# An antibody Fv against a bacterial GIY-YIG domain-containing protein

The surface that this Fv covered on its target, a bacterial GIY-YIG domain-containing protein, ran from the C-terminal helix across several strands to a loop and the start of an earlier helix. All structures and outcomes described here were computed, and none was measured at the bench.

Target sequence: MEYYVYIIYNEVHDKYYIGQTYSLEKRITEHNLGLSKYTSKYIGGWKMIYSEKFQTREDAMKRERFLKKQKSKNFYRKLANQFMGN

Starting Fv: VH: QVQLVQSGAEVKKPGASVKVSCRASGYTFSTPSSSWVRQAPGQGLEWMGWINLIFGYTDYSQKLQGRVTMTTDTSTNTVYMELRTLQSDDTAVYYCARKIPEFRGNYFDFGFEVWGQGTTVTVSS VL: DVVMTQSPLSLPVTLGQPASISCRSSQSVLNSDGITYLNWFQQGPGQSPRRLIYKVSNRASGVPDRFSGSGSGTDFTLKISRVEAEDVGVYYCMQKLNGKGTFGGGTKVEIK

Computed backbone of the complex, before any changes:
Amino acid sequence: MEYYVYIIYNEVHDKYYIGQTYSLEKRITEHNLGLSKYTSKYIGGWKMIYSEKFQTREDAMKRERFLKKQKSKNFYRKLANQFMGN
Amino acid sequence: QVQLVQSGAEVKKPGASVKVSCRASGYTFSTPSSSWVRQAPGQGLEWMGWINLIFGYTDYSQKLQGRVTMTTDTSTNTVYMELRTLQSDDTAVYYCARKIPEFRGNYFDFGFEVWGQGTTVTVSS
Amino acid sequence: DVVMTQSPLSLPVTLGQPASISCRSSQSVLNSDGITYLNWFQQGPGQSPRRLIYKVSNRASGVPDRFSGSGSGTDFTLKISRVEAEDVGVYYCMQKLNGKGTFGGGTKVEIK
């Protein structure tokens, strides 16, 4: 089973959210419908700017924790630019 | 379906500038990057650069750095490419392209691209 | 700049037969994230280009499975398992390294 770590961005509020899921399509839809606790403050307008695939939940959890600990817009933008530019 | 429509053909003198527009229409879930490619008559493809439509970051080919500027107008879903100080060897068809995010099963990818129809720019004295 | 060299420049093929196009880079195109962003594009006569292959071996949406890509390091190959009439055109490899792209010179595929 494959696991995904992702970053979504809300342009209106300049907010980033980092999460993990087994289904990116289902999860971003939930975010944009206001069905997630942390992103429901900023209804709609969430765009996926980064994703990364993992074979194990353990590796995905490690990556998710690492990304959350960065707490740096510049760091997330660099990842997003590499992901979207290539 | 996303479609990219570019502005019409242009004839320019050496030293002038040209600004080509590329408007996206149709359903767009998220089109976060746009690139420009040109092709001189009888020649191959040349990558010019790209722009991040969310953050405004740009990266240009080394050859064109300093002469090219890419910008966006989010209210009209349009990307612009301006090439300055035109020379005769800038005569080409200019294409815009956008990566379209796709869910392929449970994963998300930017493999699919949509291309504009091309804009012919002729630089002659 | 990374130089991409394609061979052959012209490839006459018989319908239903395989075709193979080579692309070599002047340096490694492995990015710091461990990914090789090597693409293949097709341009039919009078048409805009279209992406066939990305990240060496992934087919873009809508691309038939007769197209396949392979390679690593500096050497890459596009294969068409059974050439069809609609496959006529010019094929370009294209790499991205550190955010900057370069195309190969192109390979013209023609039916004999």

Binder residues carry H: or L: for the heavy or light chain, and target residues have no prefix. Numbering is sequential along each chain.

In the starting model, CDR-H2 lay against the strands and the C-terminal helix, CDR-H3 reached across to L24, E25 and I28, and the light chain met the target's tail. Each trial was built on, and compared with, the best design so far, called the reference.

## The heavy-chain loops across the strands and helices

Trial 1 combined F to Y at position H:55 with F to I at position H:103, and one would expect this variant to bind far more weakly than the starting design. H:F55 had nestled among Y9, Y16, I49, R77 and M84, and H:F103 against L24, E25 and I28. The variant could not be placed reliably, leaving no new contacts to interpret. A hydroxyl may have been hard to accommodate at H:55, but neither substitution was isolated.

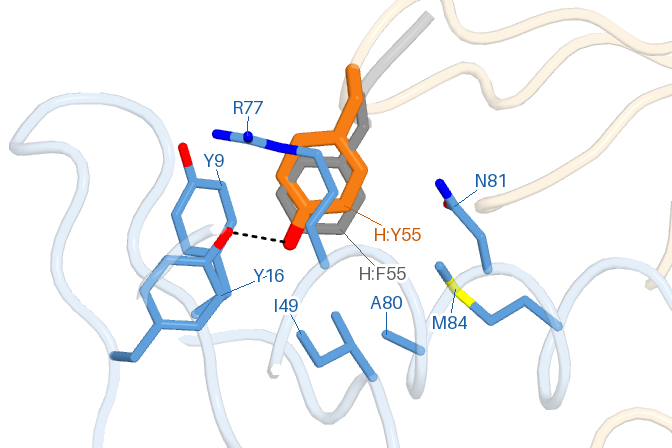
F to Y at position H:55, with the old side chain gray, the new one orange, and target residues including Y9, Y16, I49 and R77 blue. Throughout, dashed lines are the polar contacts of just the one model drawn; the text counts only contacts that most of the models share.

Trial 2 made P to Y at position H:32 and Y to F at position H:57, and the predicted interface was better than the reference's. The proline had touched only M84, whereas H:Y32 also lay against M48 and hydrogen-bonded to its backbone. H:F57 stayed on N81. Elsewhere, H:N106 gained a hydrogen bond to S23 and H:S33 lost its bond to M84. The tyrosine's reach to the strand was a plausible explanation, though the credit belonged to the pair, which became the new reference.

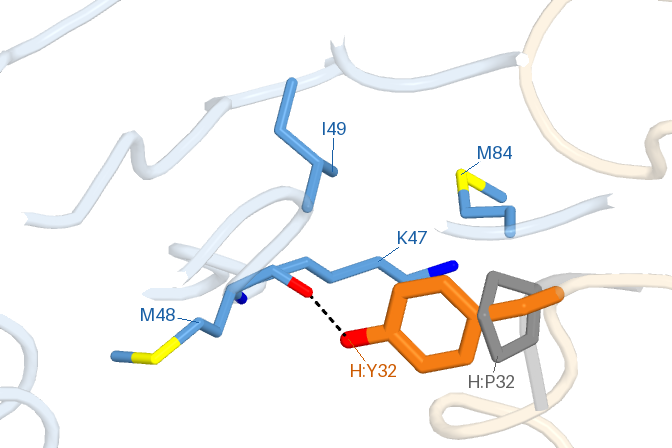
P to Y at position H:32, beside K47, M48, I49 and M84.

With F to S at position H:110 in trial 3, the binder was predicted to hold the target about as tightly, and the reference stood. The ring had rested on F83 and M84, while serine made no lasting contact. H:W50 also left M84, although H:S33 regained its backbone bond there. Apparently this ring contributed less than its hydrophobic neighbours suggested.

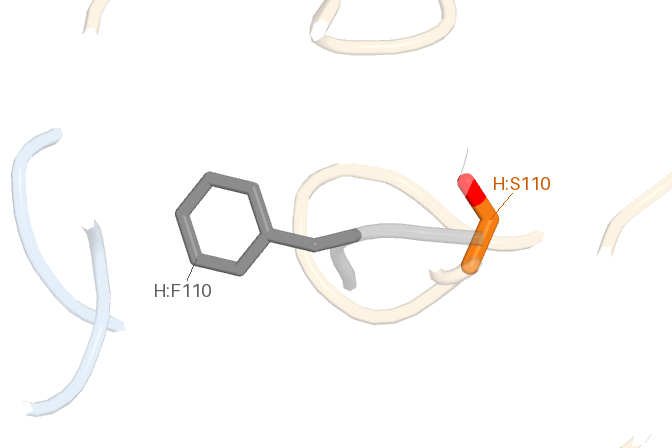
F to S at position H:110, with the old binder laid onto the new pose.

After G to R at position H:105 in trial 4, predicted affinity stayed roughly level, and the substitution was not kept. Glycine had grazed E25, but arginine found no steady partner despite that nearby acid. A new hydrogen bond from L:D33 to Q82 brought no evident benefit.

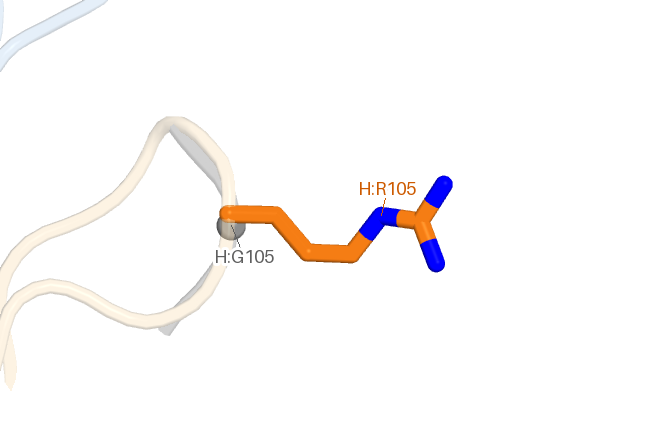
G to R at position H:105.

## The C-terminal helix and its tip

Trial 5 paired W to Y at position H:50 with F to V at position H:55, and the computed verdict was far worse. H:Y50 hydrogen-bonded to N81 but gave up the tryptophan's contact with M84. H:V55 kept Y9 and R77, adding a backbone bond to the latter, but no longer reached Y16 or I49. Further hydrogen bonds appeared elsewhere, so extra polar contacts seemed a poor exchange for the lost hydrophobic packing.

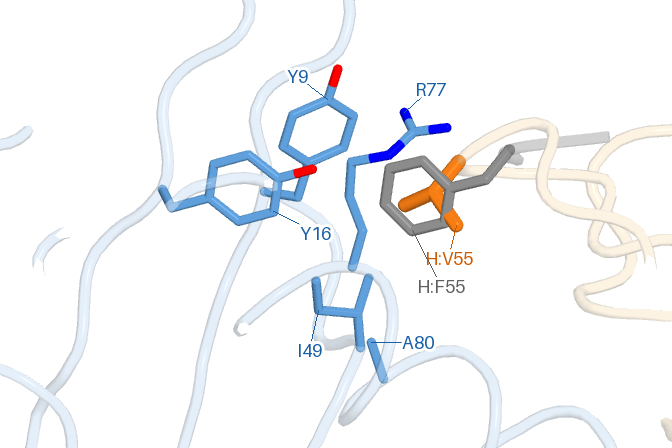
F to V at position H:55, among Y9, Y16, I49, R77 and A80.

Modelled on the target, the trial 6 variant, K to L at position H:99, seemed a weaker binder. Lysine had donated a hydrogen bond to the backbone of N86. Leucine, with no side-chain donor, only brushed M84 and N86. The target's terminus probably favored a polar, positive partner, and a new backbone bond from H:F108 to S51 did not compensate.

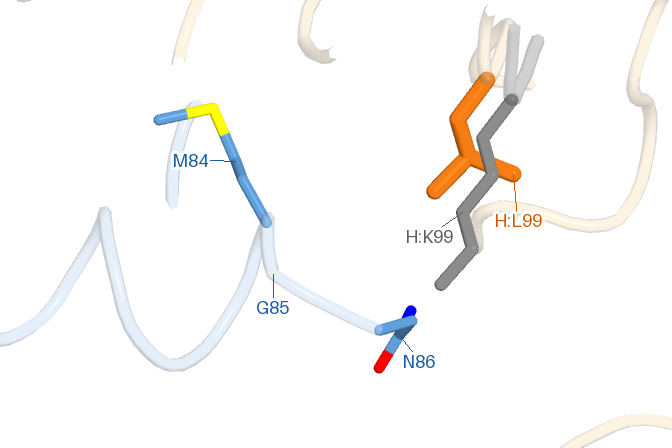
K to L at position H:99, near M84, G85 and N86.

## CDR-H3 at the L24 to I28 patch

Trial 7 made F to R at position H:103, for which one would expect weaker binding than the reference. Arginine formed a salt bridge with E25 but abandoned L24 and I28. H:F108 also shifted from M48 and F83 to E25. An ion pair competing with water apparently could not replace the nonpolar contacts.

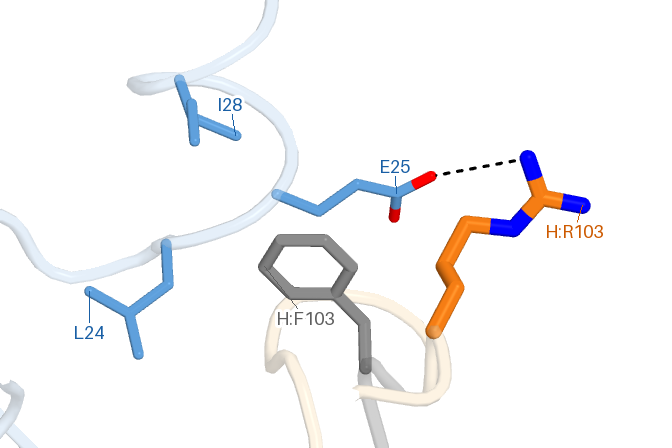
F to R at position H:103, with L24, E25 and I28.

Trial 8 combined F to V at position H:103 with Y to D at position H:107, and the modelled interface was likely worse. Valine kept L24 and E25 but fell short of I28, and aspartate lost the tyrosine's contact with Y4. The loop's hydrogen bonds also rearranged, with H:N106 trading S23 and L24 for Y22, and H:G105 engaging E25. Either substitution could have been responsible.

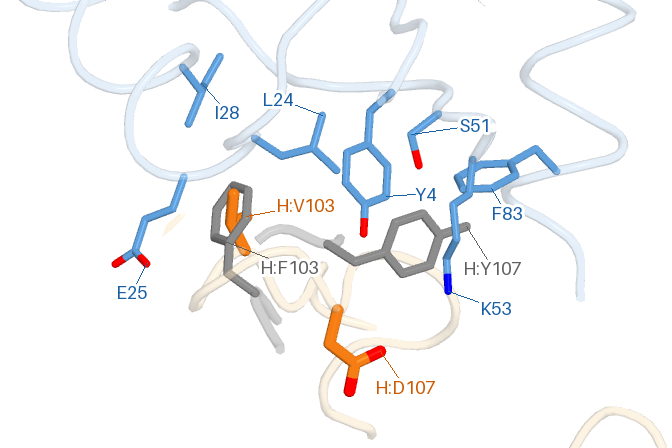
F to V at position H:103 and Y to D at position H:107, with target residues including Y4, L24, E25 and I28.

With F to N at position H:103 alone, in trial 9, the Fv was predicted to bind less tightly. Of the ring's former partners, the small polar amide only skimmed E25. H:N106 lost its hydrogen bonds to S23 and L24, and H:Y107 left Y4, suggesting that packing at H:103 helped seat the neighbouring residues too.

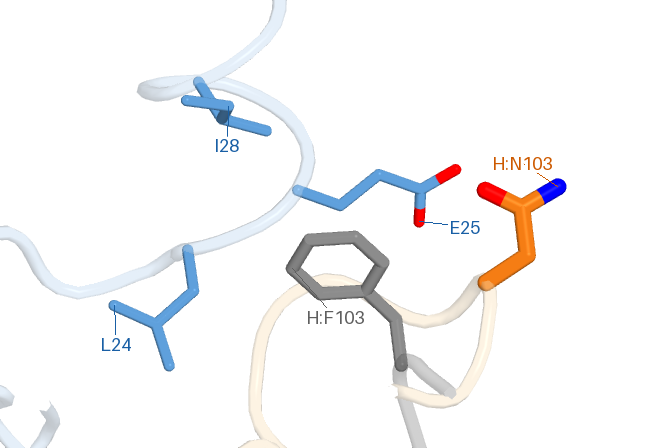
F to N at position H:103, with L24, E25 and I28.

## Around N81, the tail and the S23 loop

Trial 10 introduced N to F at both positions H:52 and H:106, and predicted affinity fell steeply. H:N52 had hydrogen-bonded to N81, and H:N106 to S23 and, through its backbone, L24. No dependable pose emerged for the variant. Bulky rings may have disrupted these polar sites, but there were no new contacts to confirm it.

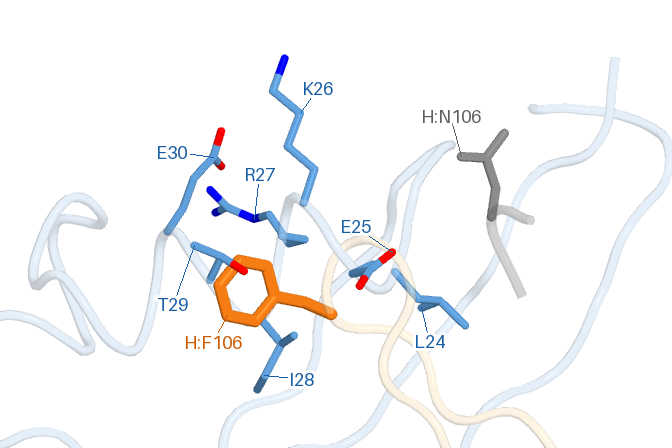
N to F at position H:106, with the variant laid onto the earlier design's pose beside target residues L24 to E30.

Trial 11 joined W to L at position H:50 to Y to L at position L:37, and the prediction came out worse. The broad indole had covered N81, M84 and G85, whereas H:L50 scarcely reached G85. L:L37 still met N86, as the tyrosine had. That pointed toward lost coverage at H:50, without clearing the light-chain substitution.

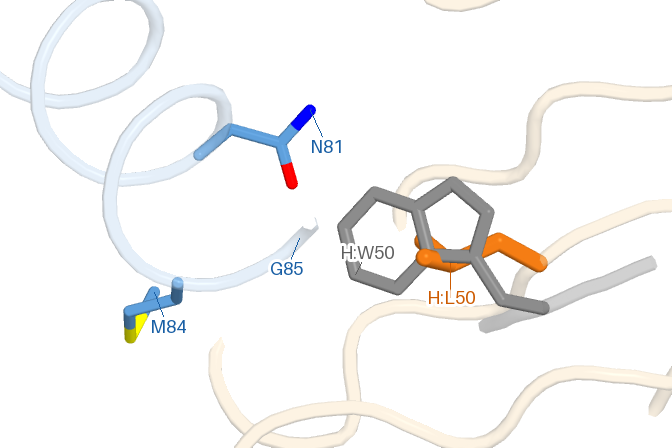
W to L at position H:50, beside N81, M84 and G85.

The trial 12 variant, S to V at position H:33 with F to I at position H:103, seemed about as good a binder when modelled, and was not adopted. Valine sat more fully on M84 than serine had, and isoleucine kept L24 and E25 while exchanging I28 for M48. H:G105 gained backbone bonds, but H:Y32 lost its packing against M48 and H:W50 against M84. Gains and losses may have cancelled. Since isoleucine was tolerated here, suspicion for trial 1 shifted toward H:Y55.

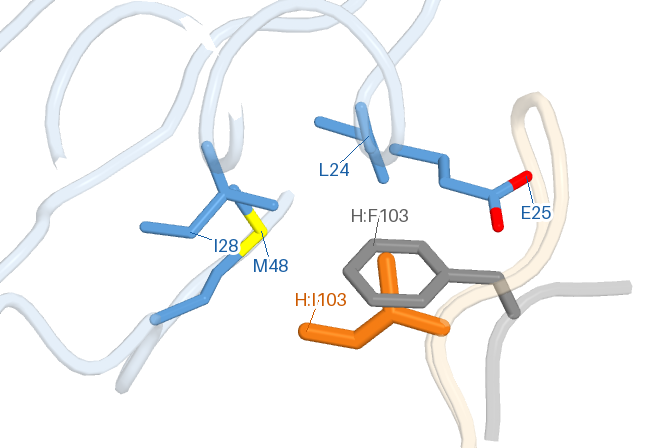
F to I at position H:103, with L24, E25, I28 and M48.

Trial 13 made F to W at position H:103 and Y to E at position L:37, and one would expect much weaker binding. Tryptophan retained L24, E25 and I28, and glutamate retained N86, so the direct contacts did not explain the drop. Elsewhere, H:N106 lost its bonds to S23 and L24, and H:W50 left M84. The larger ring may have displaced the loop, or the acid may have been unwelcome near the target's terminal carboxylate.

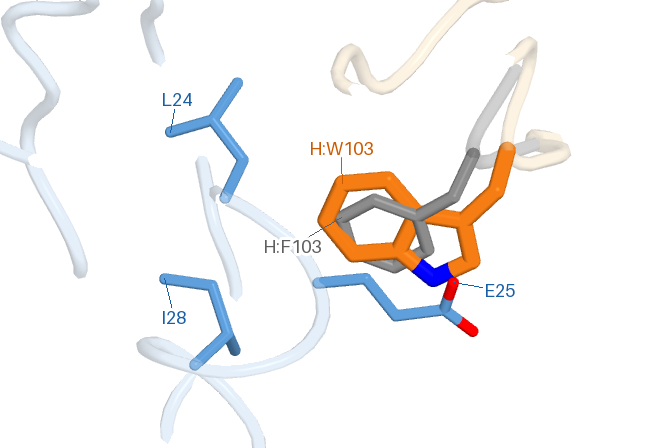
F to W at position H:103, with L24, E25 and I28.

For F to N at position H:57, in trial 14, the predicted interface was about equal to the reference's, and phenylalanine stayed. Asparagine kept the contact with N81 and added a hydrogen bond to it. Other contacts appeared elsewhere, while H:F103 slipped off I28. An aromatic ring therefore seemed optional at H:57.

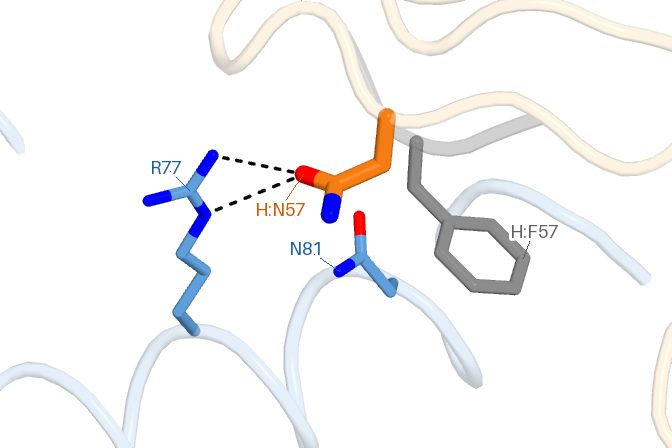
F to N at position H:57, near R77 and N81.

## The tips of CDR-H3 and CDR-H2

With Y to S at position H:107, in trial 15, the binder was predicted to grip the target more tightly, and it became the reference. Serine touched Y4 as tyrosine had, and L:K96 gained packing against N86. These contacts did not clearly explain the improvement. Perhaps a small neutral residue fitted more easily beside Y4, which the charged aspartate of trial 8 had failed to hold.

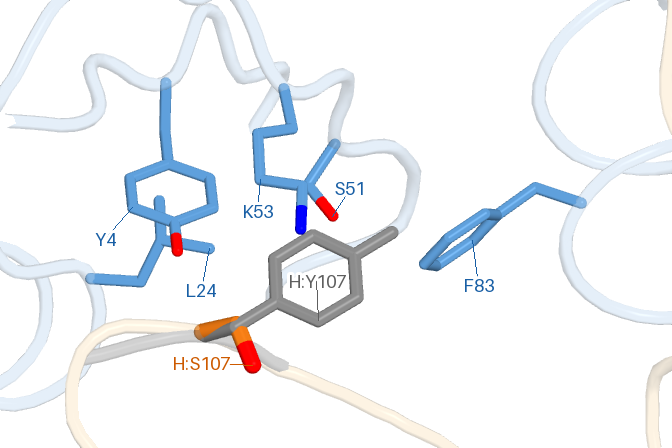
Y to S at position H:107, with Y4, L24, S51, K53 and F83.

After F to Y at position H:103 and D to N at position L:33, in trial 16, expected affinity stayed about level, leaving the reference unchanged. Tyrosine covered L24, E25 and I28 just as phenylalanine had, so there seemed to be room for its hydroxyl. L:N33 settled against Q82, which the aspartate had only grazed, without a net benefit.

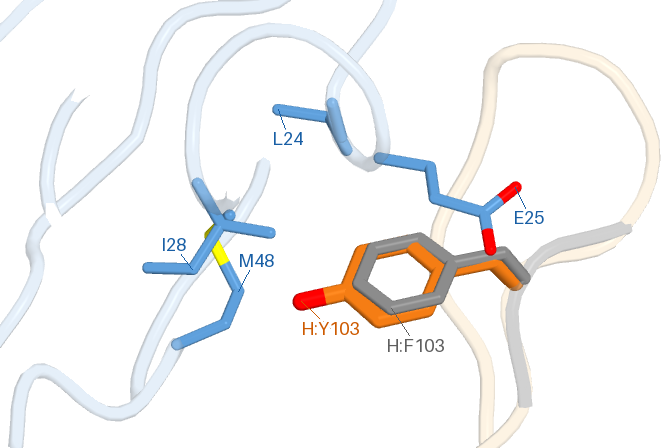
F to Y at position H:103, with L24, E25, I28 and M48.

Trial 17 paired F to Y at position H:103 with N to G at position H:106, and the computed verdict was no real difference, so neither was kept. The ring again held its partners. Glycine gave up the asparagine's packing against Y22 and S23 but preserved the backbone bond to L24. That bond needs no side chain and may have been the more useful interaction.

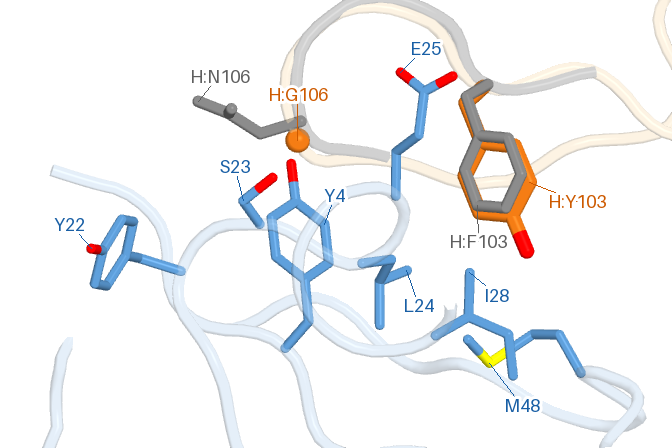
F to Y at position H:103 and N to G at position H:106, with target residues including Y22, S23, L24 and I28.

The trial 18 variant, G to R at position H:56 with F to Y at position H:103, seemed no different as a binder in the modelled complex, and the reference remained. Neither glycine nor arginine engaged the target steadily, and H:Y103 reproduced the contacts with L24, E25 and I28, consistent with a largely undisturbed interface.

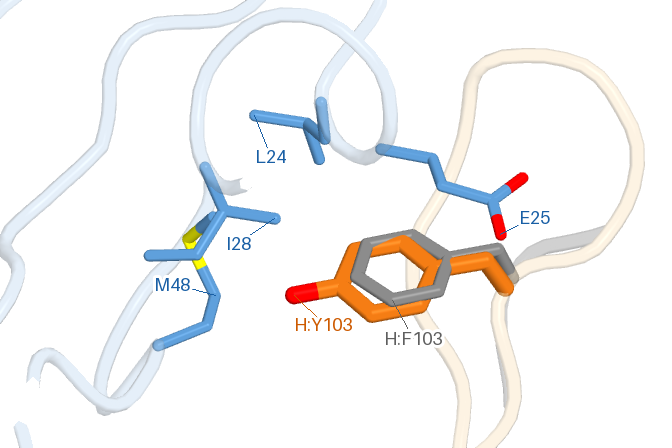
F to Y at position H:103, beside L24, E25, I28 and M48.

## The whole interface

The best design came from trial 15 and carried P to Y at position H:32, Y to F at position H:57 and Y to S at position H:107. It was predicted to be far better than the start, with moderate confidence in the modelled interface.

Final Fv: VH: QVQLVQSGAEVKKPGASVKVSCRASGYTFSTYSSSWVRQAPGQGLEWMGWINLIFGFTDYSQKLQGRVTMTTDTSTNTVYMELRTLQSDDTAVYYCARKIPEFRGNSFDFGFEVWGQGTTVTVSS VL: DVVMTQSPLSLPVTLGQPASISCRSSQSVLNSDGITYLNWFQQGPGQSPRRLIYKVSNRASGVPDRFSGSGSGTDFTLKISRVEAEDVGVYYCMQKLNGKGTFGGGTKVEIK

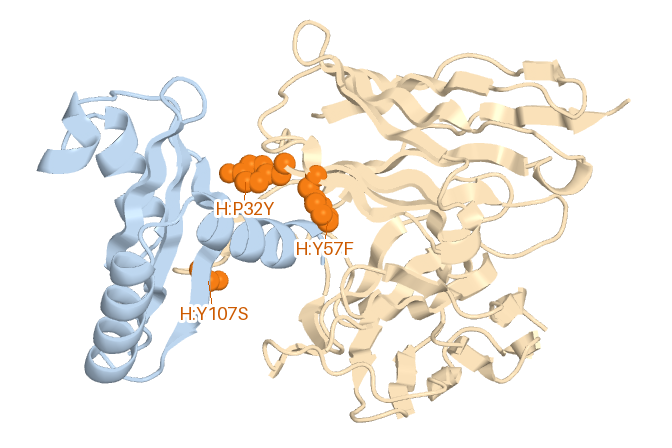
The whole final complex, with the target pale blue, the binder pale orange and the side chains that differ from the start as orange spheres.

The predictions favored aromatic coverage of the C-terminal helix and adjoining strands: H:W50 over N81, M84 and G85, H:F55 among Y9, Y16, I49 and R77, and H:Y32 reaching the M48 backbone, with H:N52 as a polar partner for N81. That evidence came from paired substitutions. Single substitutions supported lysine at H:99 for N86, a small neutral serine at H:107, and a sizeable hydrophobic group at H:103. Phenylalanine served there, and tyrosine or isoleucine was tolerated in some combinations. Positions H:57, H:105 and H:110 looked permissive, and glycine could supply the backbone bond at H:106.

The predictions disfavored arginine or asparagine at H:103, leucine at H:99, and pairs that shrank H:W50, altered H:F55, put rings at H:52 and H:106, or combined a smaller or larger H:103 with an acid at H:107 or L:37, respectively. Above all, they favored keeping the packing at H:50, H:55 and H:103 over trading it for extra hydrogen bonds or a salt bridge.